How does a nanobody grip a surface where greasy side chains sit among charged ones? This site on bleomycin resistance protein offers a helix and nearby loops studded with alanine, valine and proline, bordered by aspartates and arginines that need water or a polar partner.

Target: MSTHRNLTDQTIPILPSRSIAQTLAFYRRLGFEGDAHPHDAGYAIVRRGDVELHFFAHPDLDPAACYAGCYLRVGDVDGIYAAMQVAALPQRGIPRIDPVRDKPWGMREFAIVDESGNLLRIGQVTADD

Starting nanobody: AVQLQASGGGFVQPGGSLRLSCAASGFTFSIELMGWFRQAPGKEREFVSAIFWKRDKIYYADSVKGRFTISRDNSKNTVYLQMNSLRAEDTATYYCAAIEFDDDDDDEGYWYTYWGQGTQVTVSS

Structure prediction before any mutation:
């Protein structure tokens, strides 16, 4: 499908972070690149391919009470899942990685919970057959 | 106990080729994924290539696409990495990894991750 639904306008998630430095290190292990904003050490910008995420400092955040998150629609969910195994994330708790699975709503997806409790769902539309 | 035995590393000139193999034994449950990762001195470990065992789907890092080929021997739980057109930046210790998945339908399932000891690949003129 050769649509230009995503012209120049974008939506970028801005998520809370208990520690900007620790969040940068965490997302770099997942293959993101990025840094704190040059004029605001309490704000970070990371990218992985066409995915961009921002973080703001919230040092008092309780990770177990965090309900922030986003959905990342990707072109290659299995490849991303395999690559993210380098981070050796636990299967349970915070942080964690959930297994990649086909879902009944037409997506193949997995999830990451980061150290601040943010839920990232990462999914790819499945083809019929 | 699960064991991963990686082999096939060595010294090679730029443009040369090497073939790595990783034999796995001792699994109790199904293999979900086997693959290759690498780590150069002073750098973090990075993904190279993987194969999802049951889906028979193959993935490569962008840095190796077109040069490396992953393959498998179904009868031996063995994965291979054919590395062609090698470059100095491919110099690293290459690690085999495997994920074993217990697909108990009463639960989300549980998986176990295993890493081999690594094999050195050095590309130098």
């Amino acid at each position: 499908m050769s649509t230009h639904r995503n012209l120049t306008d974008q939506t970028i998630p801005i998520l809370p972070s208990r520690s900007i430095a620790q969040t940068l290190a965490f997302y770099r292990r997942l293959g993101f690149e990025g840094d704190a904003h040059p004029h605001d050490a309490g704000y970070a910008i990371v990218r992985r391919g066409d995915v961009e995420l921002h973080f703001f400092a919230h040092p008092d955040l309780d990770p177990a009470a965090c309900y922030a998150g986003c959905y990342l629609r990707v072109g290659d969910v299995d490849g991303i899942y395999a690559a993210m195994q380098v981070a050796a994330l636990p299967q349970r708790g915070i942080p964690r990685i959930d297994p990649v699975r086909d879902k009944p709503w037409g997506m193949r997806e997995f999830a990451i919970v980061d150290e601040s409790g943010n839920l990232l769902r990462i999914g790819q539309v499945t083809a019929d057959d | 106990a699960v064991q991963l035995q990686a082999s096939g590393g060595g010294f090679v000139q730029p443009g040369g080729s090497l073939r790595l193999s990783c034999a796995a034994s001792g699994f109790t449950f199904s293999i979900e994924l086997m693959g290759w990762f690498r780590q150069a001195p002073g750098k973090e470990r990075e993904f190279v290539s993987a194969i999802f065992w049951k889906r028979d789907k193959i993935y490569y890092a962008d840095s190796v696409k077109g040069r490396f080929t992953i393959s498998r021997d179904n009868s031996k739980n063995t994965v291979y990495l054919q590395m062609n057109s090698l470059r100095a930046e491919d110099t690293a210790t290459y690690y085999c990894a495997a994920i074993e998945f217990d697909d108990d339908d009463d639960d989300e399932g549980y998986w176990y991750t295993y890493w081999g000891q690594g094999t050195q690949v050095t590309v130098s003129s």

Every structure and change in binding here is computed, with nothing measured. Residues are numbered sequentially along each chain.

Initially, the binder's framework and CDR2 loop cover the target helix from Asp78 to Val86, while CDR3 reaches target Gln91 and Ile97 through Arg101. Each trial makes swaps in the binder and is compared with the reference, the best design so far.

The first trial, Phe52Asn + Glu108Asp + Tyr112Phe, greatly reduces predicted binding. Binder Phe52 rests against target Asp78, Tyr81 and Val100, while the other two positions make little contact. Losing that ring to a small amide is a plausible cause, but the variant has no reliable modelled placement.

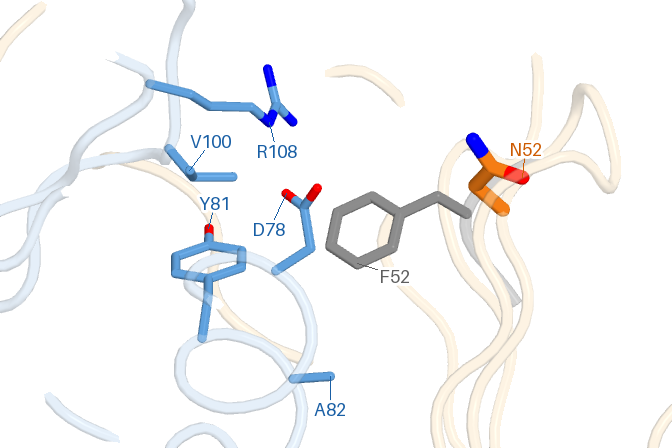
Phe52Asn overlaid on the reference pose, with the old side chain gray, the new one orange, and target residues including Asp78, Tyr81 and Val100 blue. These views use one predicted model apiece and draw its polar contacts as dashes; only those that persist from model to model count as bonds in the text.

Leu33Phe + Phe52Ile is predicted to bind far worse. Binder Leu33 has no stable contact, so suspicion again falls on position 52, where branched isoleucine may be a poor substitute for a flat ring. The new contacts are uncertain, and extra bulk at 33 could also matter.

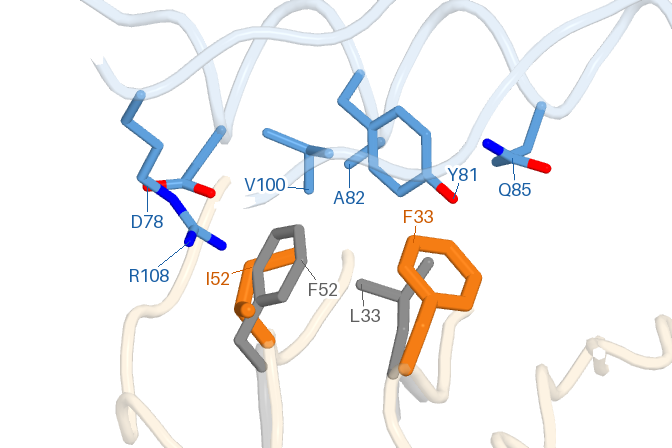
Leu33Phe and Phe52Ile beside target Asp78, Tyr81, Ala82 and Gln85.

Glu32Ile + Tyr59Phe is predicted to weaken binding sharply. Binder Glu32 has no regular partner, but Tyr59 lies across target Asp76, Asp78 and Gly79 and hydrogen-bonds to Asp78. Phenylalanine lacks the hydroxyl, which may matter on this acidic patch, though no dependable structure confirms it.

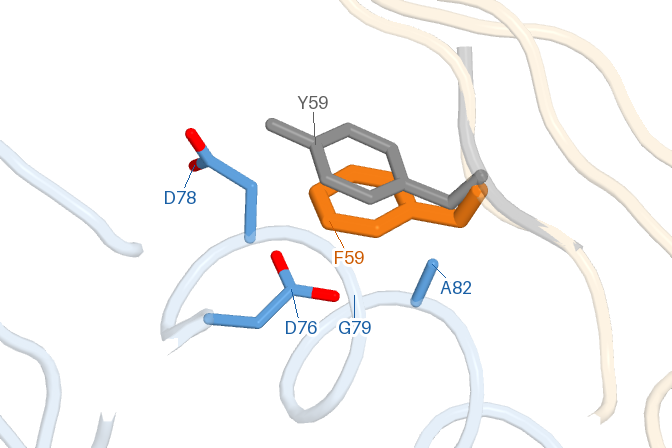
Tyr59Phe overlaid on the reference pose near target Asp76, Asp78 and Gly79.

With Lys57Arg + Tyr112Gln, predicted binding is greatly reduced. Binder Lys57 only grazes target Asp78, and Tyr112 makes no lasting contact. The variant's placement is unclear, and the contacts do not explain the loss.

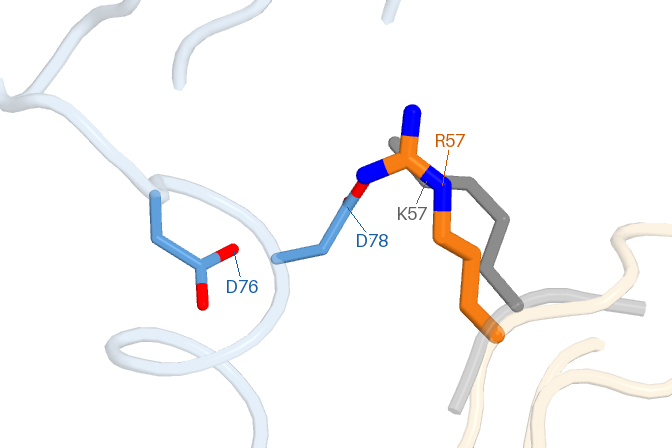
Lys57Arg near target Asp76 and Asp78.

Arg55Phe + Trp111Asn leaves predicted binding essentially unchanged, so the reference stays. Binder position 55 loses a salt bridge to target Asp78 but also escapes the like charge of target Arg108. Binder Trp111 covers target Gln91, Ile97, Asp98 and Pro99; asparagine covers less, but keeps the backbone hydrogen bond to Gln91 and adds bonds to target Tyr81 and Arg101. With contacts shifting elsewhere too, gains and losses may cancel.

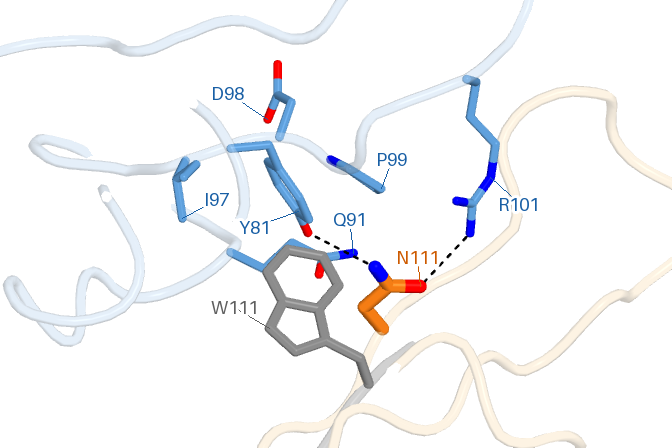
Trp111Asn among target Tyr81, Gln91, Pro99 and Arg101.

Ile99Tyr + Gly109Asp is predicted to bind much more weakly. Binder Ile99 sits against target Gln85, and binder Gly109 brushes target Arg92. Tyrosine might crowd the helix, or losing glycine might strain CDR3, but the variant's structure is too uncertain to tell.

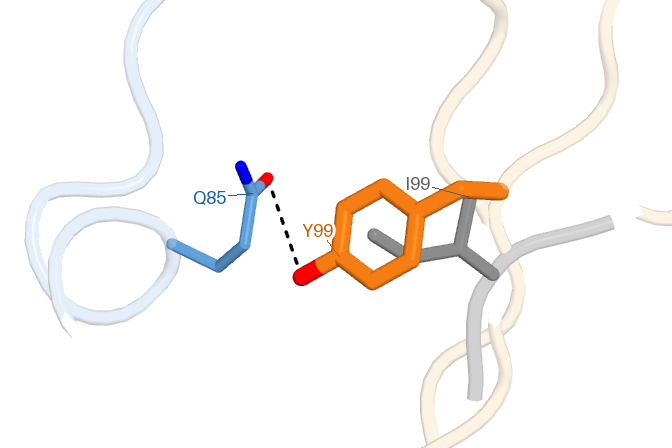
Ile99Tyr beside target Gln85.

Ile99Asn + Phe101Ala + Trp111Tyr reduces predicted binding. The original side chains meet target Gln85, Arg101 and the loop patch around Pro99, respectively. Each replacement offers less nonpolar surface, a likely cost, although the new contacts are unresolved.

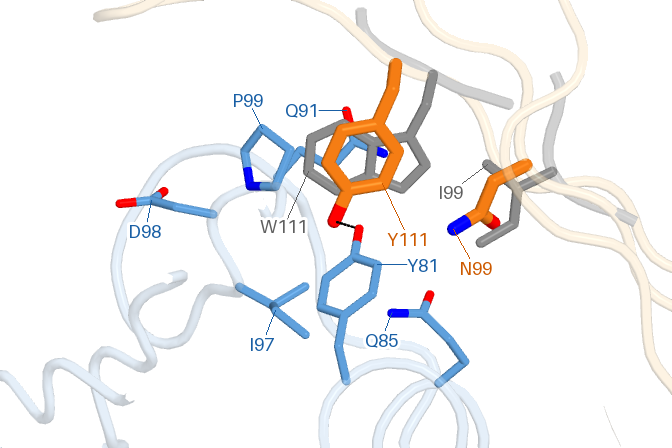
Ile99Asn and Trp111Tyr with target Gln85, Gln91, Ile97 and Pro99.

For Leu33Asn + Tyr59Arg + Tyr110Leu, predicted binding is sharply reduced. The binder gives up one ring against target Asp76, Asp78 and Gly79 and another against target Gln91. Arginine might seem suited to the aspartates, but no trustworthy arrangement emerges to show such a pairing.

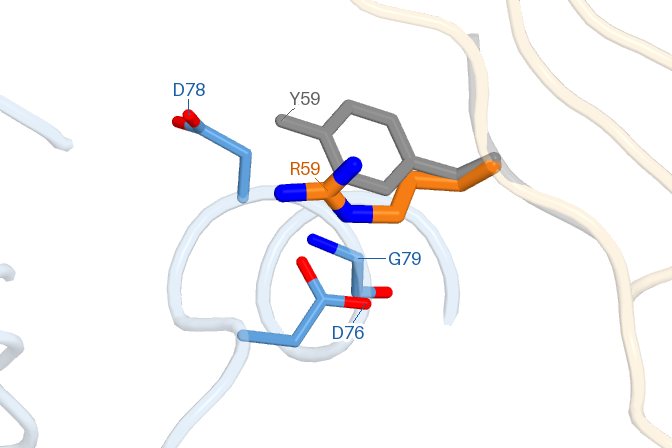
Tyr59Arg overlaid on the reference pose beside target Asp76, Asp78 and Gly79.

Phe52Ile + Phe101Pro + Tyr110Trp is predicted to bind worse. These swaps alter side chains that touch the target's helix, Arg101 and Gln91, and proline also constrains the backbone. Without a clear placement, their effects cannot be separated.

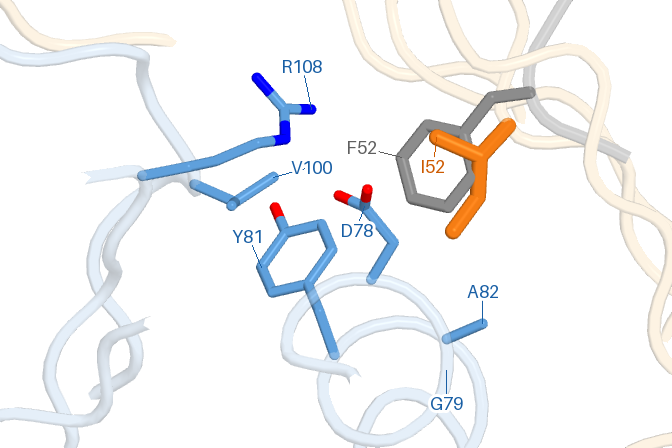
Phe52Ile near target Asp78, Tyr81 and Val100.

Glu32Pro + Ile99Thr is predicted to weaken binding. Threonine offers target Gln85 less surface than isoleucine does, and proline could reshape CDR1, though the modelled complex is too doubtful to check either idea. The starting design remains the reference.

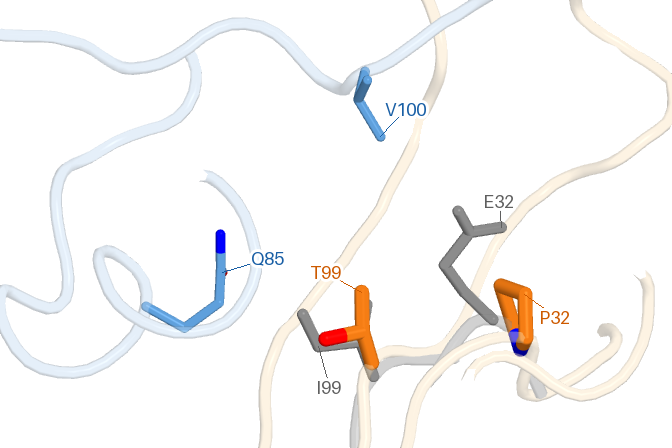
Glu32Pro and Ile99Thr with target Gln85 and Val100.

Glu32Leu + Glu108Asp is predicted to bind far more tightly and becomes the reference. Where glutamate had no stable contact, binder Leu32 nestles against target Tyr81, Pro99 and Val100. Binder position 108 merely trades a glancing touch on target Arg101 for one on Arg92. Neighbors adjust too: binder Ile99 reaches target Tyr81, while binder Tyr59 loses its hydrogen bond to target Asp78.

Covering the nonpolar patch with leucine is the likeliest explanation, though neither swap is tested alone. The similarly greasy isoleucine appeared at 32 in a losing trial, where its shape or the accompanying Tyr59Phe may have erased any benefit.

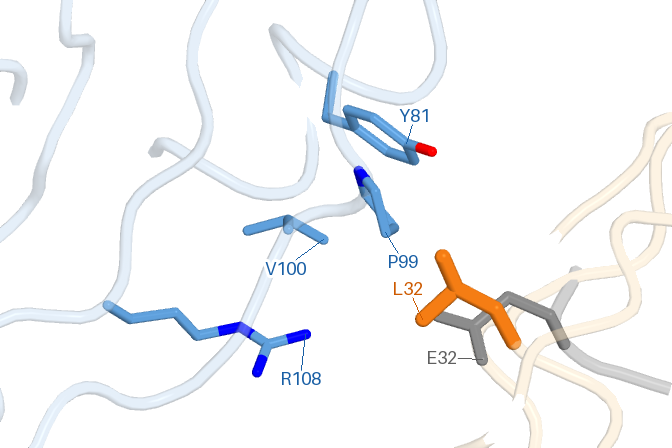
Glu32Leu beside target Tyr81, Pro99 and Val100.

Leu33Trp + Tyr59Arg greatly reduces predicted binding. In the new reference, binder Leu33 touches target Tyr81 and Ala82, and binder Tyr59 hydrogen-bonds to target Asp76. Tryptophan may be too large and arginine a poor replacement for the ring, but the variant cannot be placed reliably.

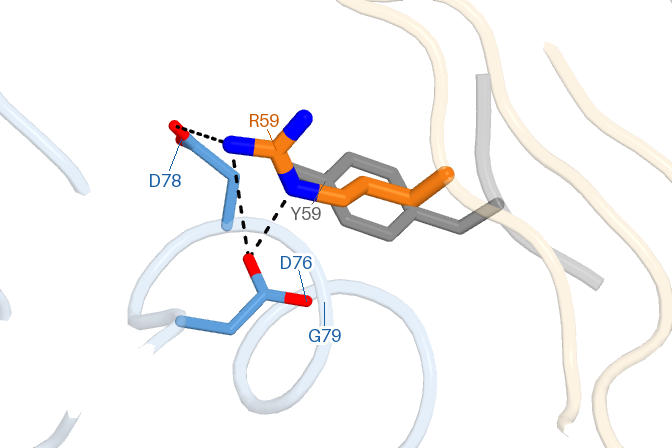
Tyr59Arg near target Asp76, Asp78 and Gly79.

Phe52Tyr + Tyr112Arg improves predicted binding, and both swaps carry forward. Binder Tyr52 gives up contact with target Tyr81 and Ala82 but hydrogen-bonds to the backbone of Asp78, a plausible gain from the added hydroxyl. Binder position 112 only skims target Gln91, before and after. Elsewhere, binder Arg45 meets target Val86, and binder Arg55 loses its salt bridge to target Asp78.

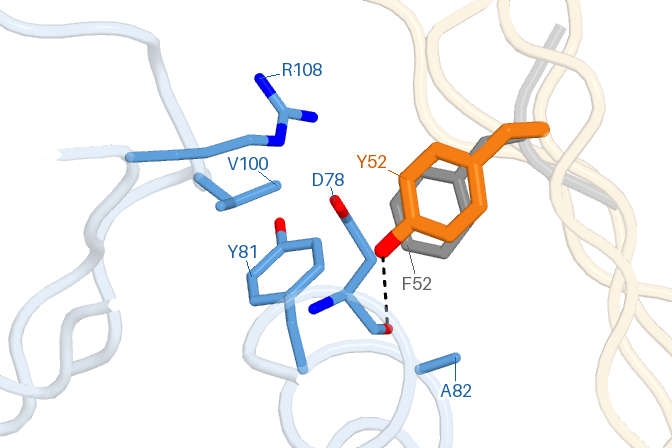
Phe52Tyr with target Asp78, Tyr81 and Ala82.

Tyr52Phe + Asp108Glu is predicted to bind far worse. The hydrogen bond to the target's Asp78 backbone disappears, as does binder Arg45's contact, while the earlier ring contacts and binder Arg55's salt bridge return. Neither residue at binder position 108 holds a contact, which points toward the hydroxyl without isolating it.

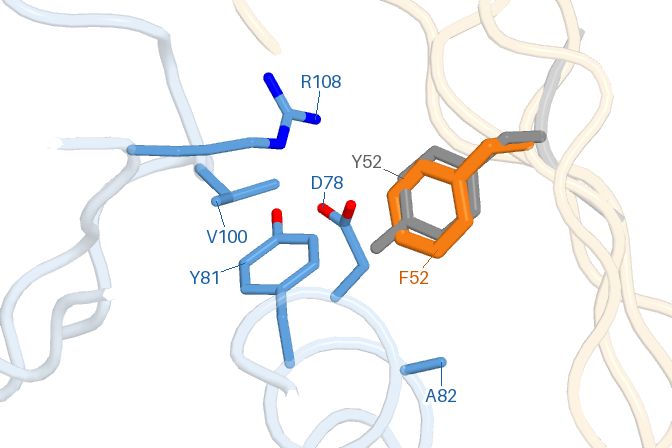
Tyr52Phe with target Asp78, Tyr81 and Ala82.

Arg55Asp + Phe101Val + Asp108Ser is predicted to strengthen binding and becomes the reference. Binder Arg55 pairs with target Asp102 but lies close to the positive target Arg108; aspartate engages neither. Binder Val101 touches target Arg101 more lightly than phenylalanine did, and binder Ser108 has no settled partner. Relief of charge repulsion may help, but no strong new contact explains the gain.

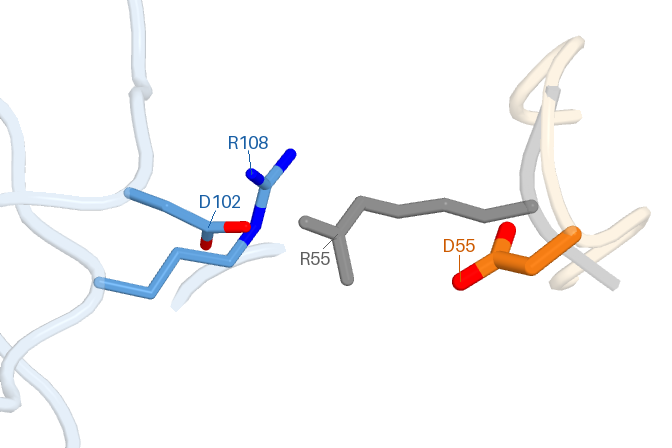
Arg55Asp near target Asp102 and Arg108.

This is the best design overall, predicted to bind far more tightly than the start. It carries Glu32Leu + Phe52Tyr + Arg55Asp + Phe101Val + Glu108Ser + Tyr112Arg.

Final nanobody: AVQLQASGGGFVQPGGSLRLSCAASGFTFSILLMGWFRQAPGKEREFVSAIYWKDDKIYYADSVKGRFTISRDNSKNTVYLQMNSLRAEDTATYYCAAIEVDDDDDDSGYWRTYWGQGTQVTVSS

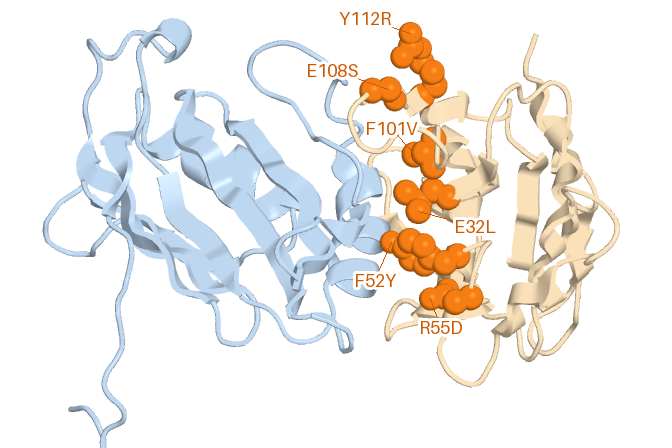
The final complex, with the target pale blue, the binder pale orange and side chains that differ from the start as orange spheres.

The predictions favor a nonpolar core around target Tyr81 and its helix. Binder Leu32, Leu33 and Ile99 supply medium-sized greasy side chains, while framework Phe37 and Phe47 cover target Ala82, Ala83, Gln85 and Val86. At the acidic end, they favor tyrosines at binder positions 52 and 59, combining ring contact with hydrogen bonds, alongside a salt bridge from binder Lys57 to target Asp78. Binder Trp111 covers the target loops, though asparagine is tolerated there in one combination, and binder positions 55 and 101 need no large side chain.

Because the swaps come in groups, the cautions are inferences. The predictions argue against losing the ring or hydroxyl at binder positions 52 and 59, against bulky aromatic or small polar residues at 33 and 99, and, more tentatively, against placing positive charge beside target Arg108.